Researcher: An arginine on one of the target's helices meets a glutamate of the starting nanobody. The target is a death-on-curing family toxin of a type II toxin-antitoxin system, from an unclassified Coraliomargarita.

Its sequence is: MDEPLFLRVEDVEKLHTMSLQRFGGSEGLRDRNAFESAVHHPKNIFCYDQGDLFDMAAAYCVHIAQAQAFLDGNKRTGAASAIVFLDANGYPITGDSMRIHEALIAVATGEMDRAGVAALLRELTA

The starting nanobody is: QVQLQESGGGLVQPGGSLRLSCAASGSISRIFESGWYRQAPGKQREQVATIIRSGSTYYADSVKGRFTISRDNAKNTVYLQMNSLKPEDTAVYYCNALSLSGVILDEPSWGQGTQVTVSS

Structure prediction before any mutation:
């Protein structure tokens, strides 16, 4: 597969700022290294894990949410990053995006893994 | 660049309805998200409703069930149908558009605002 268009750290920071404007919450980044590592995970999947676009989008979702690098908006920023990544690479979300947030709650409780998030994202772009 | 022109504001009694329109022109093919925001006197601007280009929508809790955002792609126009209006809906309503160039977010484009006044 051709190399996807990946989000840069500053692109995800803009998505986080917008999430706070939309839904409220406190500004603040408590762990820049964790944040940057999470943003780079999807490229590692492309380079080393032979994953597809949906595996990469799920990595944005899950790793940004789990990094907990911001004071608020981690799950919403993860979801927004996945949505933008898929849209920019030709797979716009057409289903109910609230299901992504529900899936990230399930990931946090151990009820779902990244592969499950990837499967959901495939369903939402069908 | 995207230019936005709002219309449809006015004075209405409680329980009434208004439909706001936001006509977009310019570089409209890159618009990823369009939205309606409002600002009441002495308050911060708040999100009311958004629609992304694939059709998925969001509503603030305070307007769910009363307001509907929609889009007419042929006219490049986004609408906000406001039903069951209350005095607390009084505000200047702004539309915006967020454009993407690949994954790069442009600065949001904003309309000039249209006044909605709900009073008895």
């Amino acid at each position: 597969m051709d190399e996807p268009l990946f989000l840069r750290v500053e692109d995800v920071e803009k998505l986080h700022t917008m999430s706070l404007q939309r839904f409220g919450g406190s500004e603040g980044l408590r762990d820049r290294n964790a944040f940057e590592s999470a943003v780079h995970h999807p490229k590692n999947i492309f380079c080393y894990d032979q994953g597809d676009l949906f595996d990469m989008a799920a990595a944005y979702c899950v790793h940004i949410a789990q990094a907990q690098a911001f004071l608020d908006g981690n799950k919403r920023t993860g979801a927004a990053s996945a949505i933008v990544f898929l849209d920019a690479n030709g797979y716009p979300i057409t289903g109910d995006s609230m299901r992504i947030h529900e899936a990230l709650i399930a990931v946090a409780t151990g009820e779902m893994d990244r592969a499950g998030v990837a499967a959901l994202l495939r369903e939402l772009t069908a | 660049q995207v230019q936005l022109q709002e219309s449809g504001g006015g004075l209405v009694q409680p329980g009434g309805s208004l439909r706001l329109s936001c006509a977009a022109s310019g570089s409209i093919s890159r618009i990823f998200e369009s939205g309606w925001y409002r600002q009441a006197p002495g308050k911060q601007r708040e999100q009311v409703a958004t629609i992304i280009r694939s059709g998925s929508t969001y509503y603030a809790d305070s307007v769910k069930g009363r307001f509907t955002i929609s889009r007419d792609n042929a006219k490049n126009t986004v609408y906000l149908q406001m039903n069951s209006l209350k005095p607390e809906d009084t505000a200047v309503y702004y539309c915006n558009a967020l454009s993407l160039s690949g994954v790069i977010l442009d600065e949001p484009s904003w309309g000039q605002g249209t006044q909605v006044t709900v009073s008895s």

How do they fit together?

Modeller: All structures and binding effects here come from computation rather than experiment. Numbering runs sequentially along each chain, without an antibody scheme. That arginine is target R22, in a salt bridge with binder E33. The binder's CDR1 also rests against target V84 and D87, CDR2 reaches the target loop around I93, and CDR3 covers target residues including L7, K14 and M18. Each variant is compared with the reference, the best design so far.

Researcher: What does P108Q do in the binder's CDR3?

Modeller: The modelled interaction gets stronger, and this variant becomes the reference. Proline has no lasting contact, whereas glutamine lies against target M18 and hydrogen bonds to Q21 and R22, so its amide probably suits this polar patch. The pose also shifts: binder Y37 engages target R22 and binder F32 reaches target I83, while binder Q47 leaves R22 and binder L105 loses its backbone hydrogen bond to target K14.

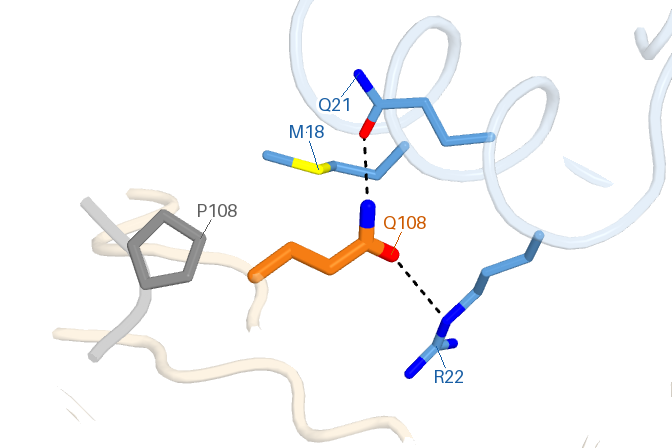
P108Q is shown with the old side chain gray, the new one orange, and target M18, Q21 and R22 blue. In every panel, a dashed line is a polar contact in that particular model; the text follows the consensus of the predictions, so the two can differ.

Researcher: And E33M, in CDR1?

Modeller: It is predicted to be strongly deleterious, leaving no reliable binding pose. Methionine is uncharged and cannot replace glutamate's salt bridge to target R22, which suggests that this pairing helps anchor the binder.

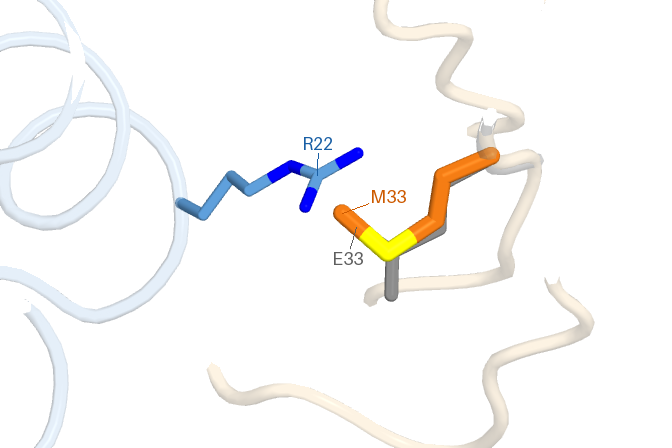
E33M is shown beside target R22.

Researcher: What about L100R, in CDR3?

Modeller: The modelled interaction gets much weaker. Leucine sits against target V84, and with arginine the binder's placement becomes uncertain. A long, charged side chain is probably a poor partner for that nonpolar surface.

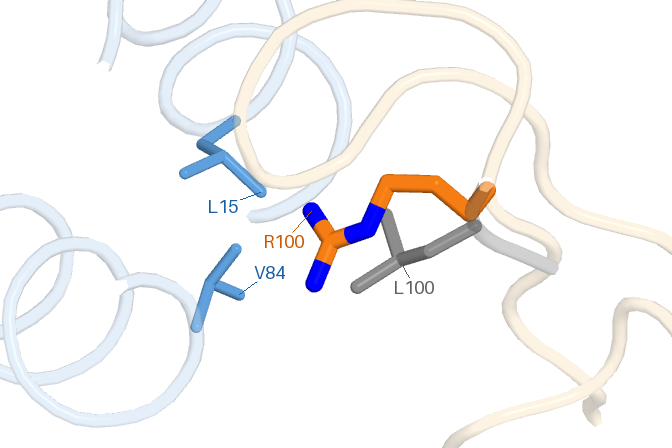
L100R appears with target L15 and V84.

Researcher: How do S54L in CDR2 and G102I in CDR3 fare together?

Modeller: The pair is predicted to be highly deleterious, with no dependable pose. Serine touches target P92 and hydrogen bonds to the I93 backbone, while glycine grazes target V84 and A88. Either losing the hydroxyl or adding bulk could be responsible.

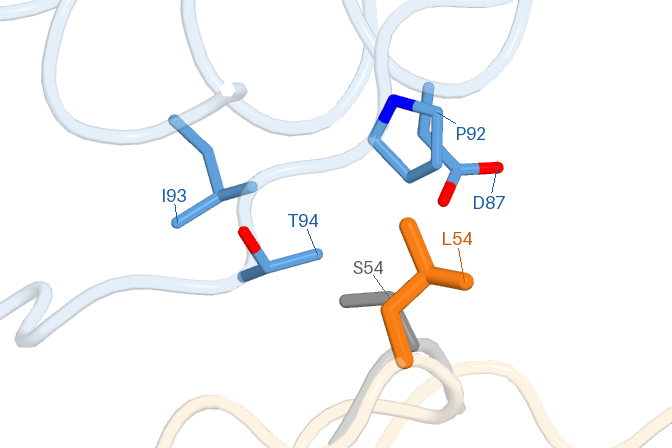
S54L is drawn with target D87, P92, I93 and T94.

Researcher: What happens with F32W, in CDR1?

Modeller: It makes the modelled interaction much weaker. Phenylalanine nestles against target I83, V84 and D87, whereas tryptophan yields no convincing arrangement. Its larger ring may not fit against this helix.

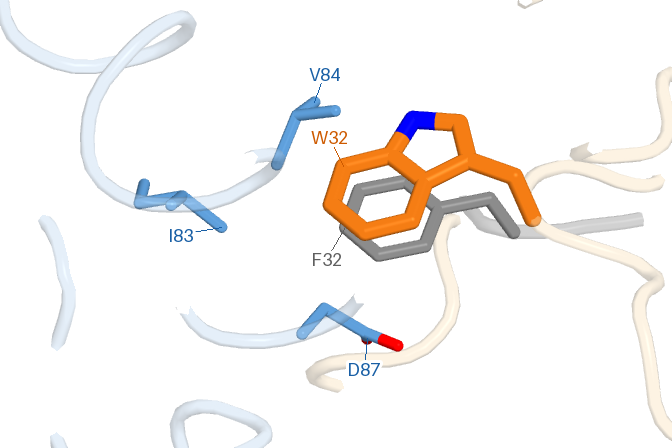
F32W is shown with target I83, V84 and D87.

Researcher: And G102Y, in CDR3?

Modeller: A strongly deleterious effect is predicted, and the pose is unresolved. Glycine only brushes target V84 and A88, so its value may lie in taking little room or allowing a particular bend in the loop.

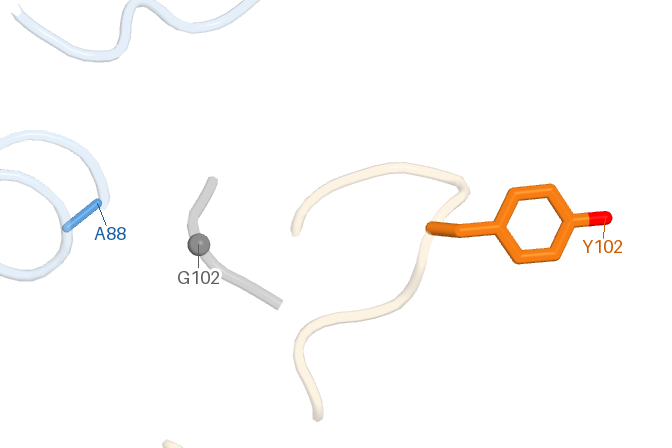
G102Y appears beside target A88.

Researcher: What does Q108H do in that same loop?

Modeller: The modelled interaction becomes far weaker, with no trustworthy pose. Histidine can form hydrogen bonds, but its rigid ring may be unable to reach target Q21 and R22 while lying against M18, as glutamine does.

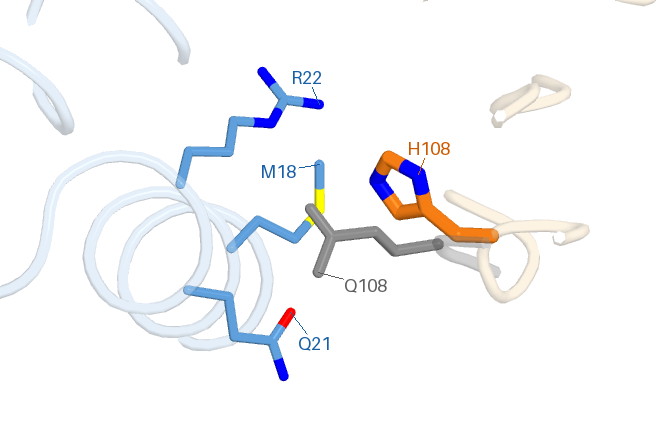
Q108H is drawn with target M18, Q21 and R22.

Researcher: How about F32V, in CDR1?

Modeller: This substitution is predicted to be very deleterious, and no clear pose emerges. Valine is probably too short to cover target I83, V84 and D87. Taken with tryptophan, it suggests that size and shape matter here as well as hydrophobicity.

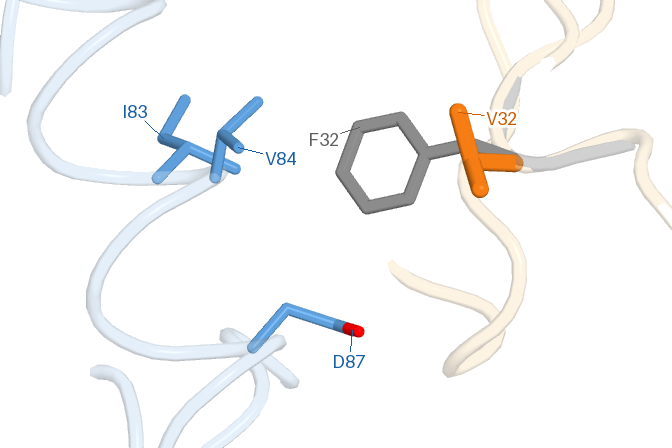
F32V is shown with target I83, V84 and D87.

Researcher: And I104L, in CDR3?

Modeller: The modelled interaction gets much weaker, and the binder cannot be placed reliably. Isoleucine only skims target R8 and D11, so the contacts do not explain such a large effect from moving a side-chain branch.

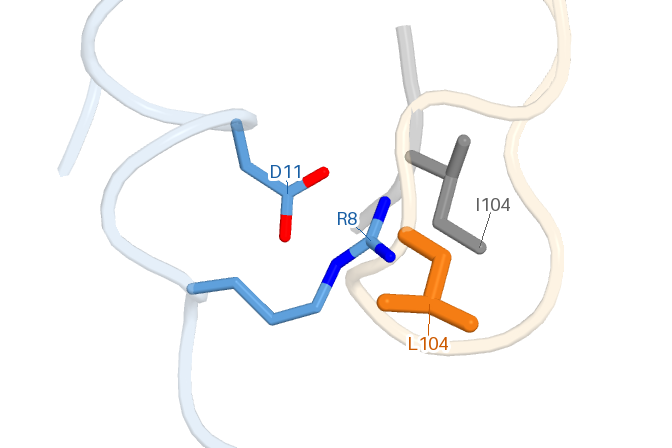
I104L appears with target R8 and D11.

Researcher: What about S54L with S56A, both in CDR2?

Modeller: Together they are predicted to be strongly deleterious, with no settled pose. In the reference, binder S54 hydrogen bonds to the target backbone at I93, and binder S56 does so at G95 while touching I93 and T94. Removing both hydroxyls plausibly loosens the hold on this loop, though their shares cannot be separated.

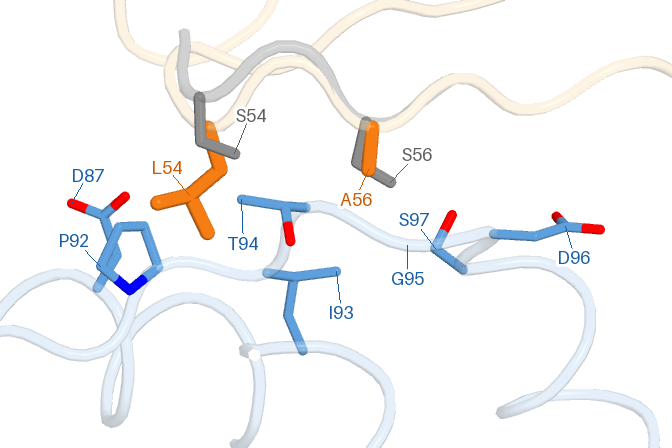
S54L and S56A are drawn with target D87 and the stretch from P92 to S97.

Researcher: How does I52D with S54G fare, also in CDR2?

Modeller: The modelled interaction is far weaker and its geometry uncertain. Aspartate puts a charge where isoleucine lightly meets the target's nonpolar I83 and I93, and glycine removes the serine side chain beside target P92 and I93. Either could be costly.

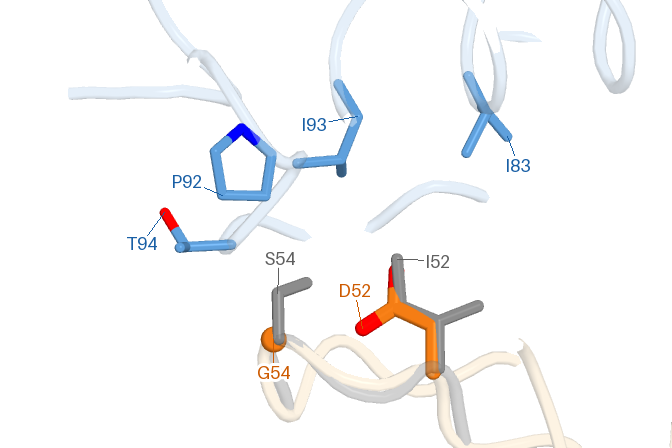
I52D and S54G appear with target I83, P92, I93 and T94.

Researcher: And S54R on its own?

Modeller: It is predicted to be deleterious, though less severely than those pairs. Arginine still rests on target P92, but the hydrogen bond to the I93 backbone disappears. That points to the bond as part of serine's contribution.

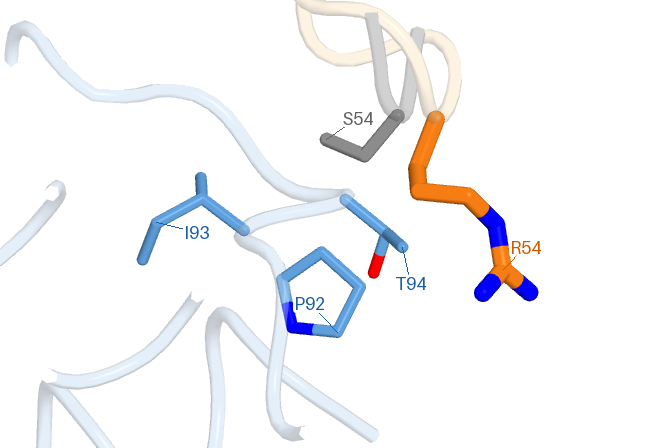
S54R is shown with target P92, I93 and T94.

Researcher: What follows from S54N with T57L, in CDR2?

Modeller: The modelled interaction gets much weaker, without a credible pose. Asparagine is polar but may not reproduce serine's bonding geometry at target I93. Threonine makes only glancing contact with target D96 and S97, yet its replacement could also contribute.

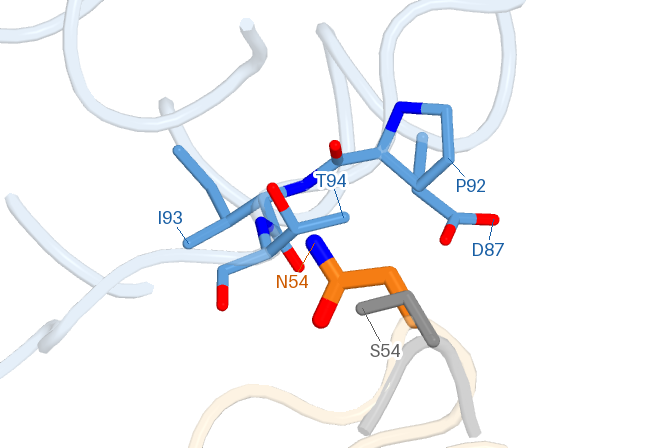
S54N is drawn with target D87, P92, I93 and T94.

Researcher: And F32L in CDR1 with I104L in CDR3?

Modeller: This variant is predicted to be highly deleterious, and its placement is unclear. Leucine may cover target I83, V84 and D87 less well than phenylalanine, but I104L alone already carries a large penalty, so F32L cannot be judged separately.

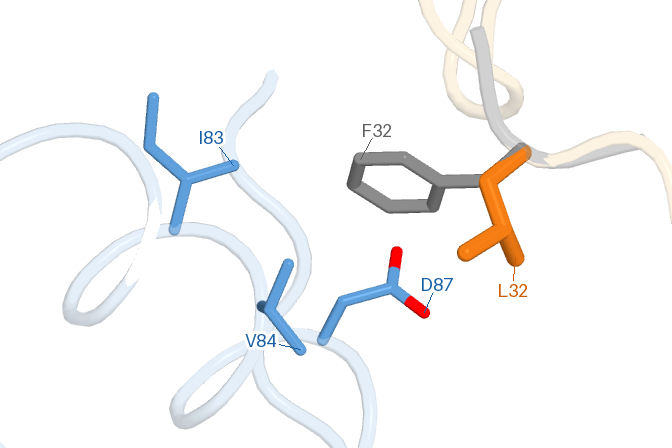
F32L appears with target I83, V84 and D87.

Researcher: What does S56T do in CDR2?

Modeller: It leaves the modelled interaction much weaker, with no reliable pose. Threonine keeps a hydroxyl, but its extra methyl may crowd target I93 and T94 or turn that hydroxyl away from the G95 backbone.

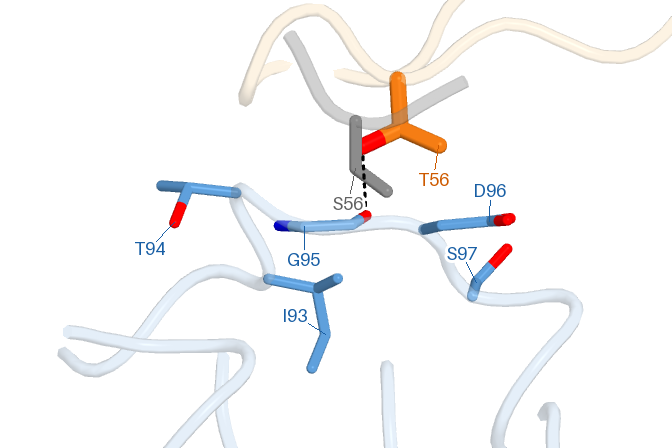
S56T is shown with target residues I93 through S97.

Researcher: And S56D at the same position?

Modeller: The modelled interaction gets weaker. Aspartate trades serine's contacts for a hydrogen bond to target S97 and sits near target D96, where like charges probably repel. The pose shifts, bringing binder R53 and L100 against target D87, but separating binder Y37 from target R22 and binder Q47 from target F23.

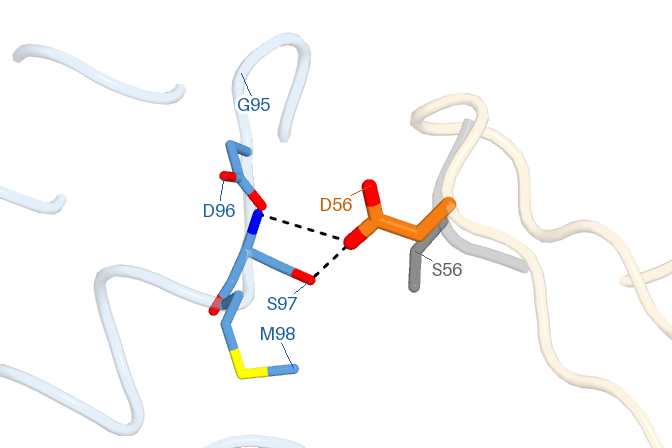
S56D is drawn with target G95, D96, S97 and M98.

Researcher: How about S54K in CDR2 with L100Y in CDR3?

Modeller: The combination is predicted to be strongly deleterious, and no dependable arrangement emerges. Lysine may forfeit the backbone bond to target I93, as arginine does, and tyrosine may be too bulky for leucine's place on target V84. Neither effect is isolated.

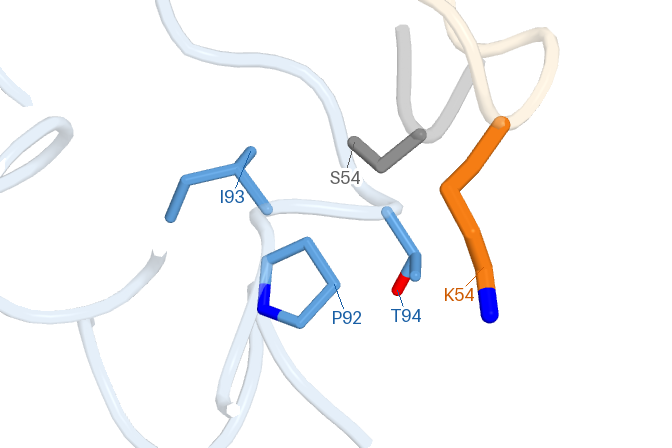
S54K appears with target P92, I93 and T94.

Researcher: What about Y58E in CDR2 with I104R in CDR3?

Modeller: The modelled interaction gets much stronger, and this variant becomes the reference. Tyrosine rests on target M98, while glutamate keeps that contact, lies against S97 and hydrogen bonds to S97 and H101. Arginine replaces isoleucine's faint contacts by packing against target R8 and D11, with a salt bridge to D11, although it brings a positive charge near R8. Both substitutions plausibly suit their polar surroundings, but neither can take the credit alone.

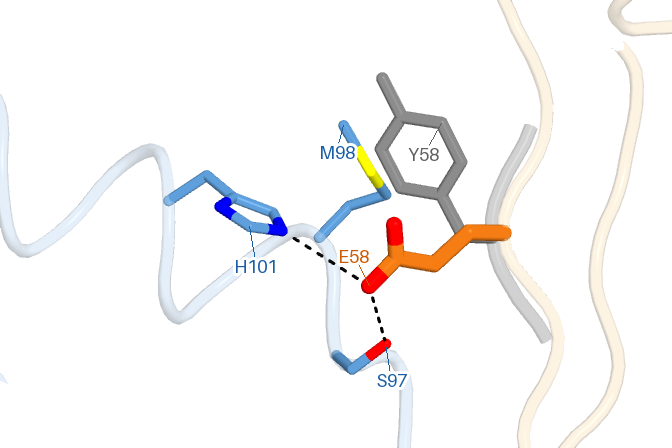
Y58E is shown with target S97, M98 and H101.

Researcher: Which design comes out best overall?

Modeller: The one carrying Y58E, I104R and P108Q. Its modelled interaction is much stronger than the starting nanobody's, with moderate confidence in the predicted interface.

Its sequence is: QVQLQESGGGLVQPGGSLRLSCAASGSISRIFESGWYRQAPGKQREQVATIIRSGSTEYADSVKGRFTISRDNAKNTVYLQMNSLKPEDTAVYYCNALSLSGVRLDEQSWGQGTQVTVSS

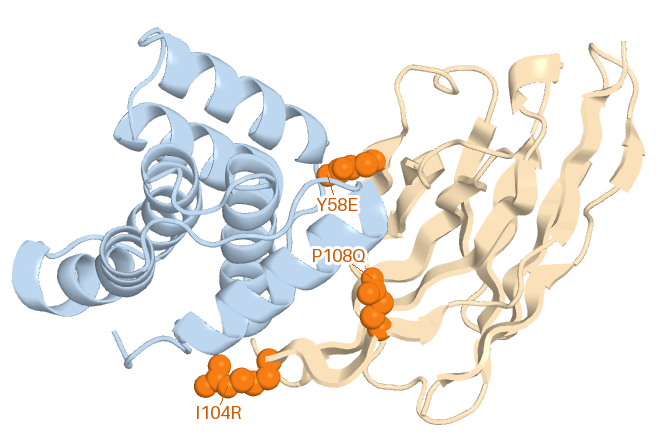
The final complex has the target pale blue and the binder pale orange, with the Y58E, I104R and P108Q side chains as orange spheres.

Researcher: So what does this target want from a binder?

Modeller: The predictions favor polar partners around target R22: a salt bridge from binder E33 and hydrogen bonds from binder Y37, N96 and Q108. They favor well-fitted nonpolar side chains, binder F32, L100 and V103, around target V84, and small hydroxyl-bearing serines at binder positions 54 and 56 against the target's loop backbone. Binder R53 pairs with target D87. Glutamate at binder 58 and arginine at 104 are favored together, the former facing target S97 and H101, the latter target D11.

The predictions argue against removing the charge at binder 33, enlarging or shrinking the side chain at 32, putting arginine at 100, adding bulk at 102 or placing an acid beside target D96. Even substitutions that look conservative, such as S56T and I104L, are predicted to be strongly deleterious here.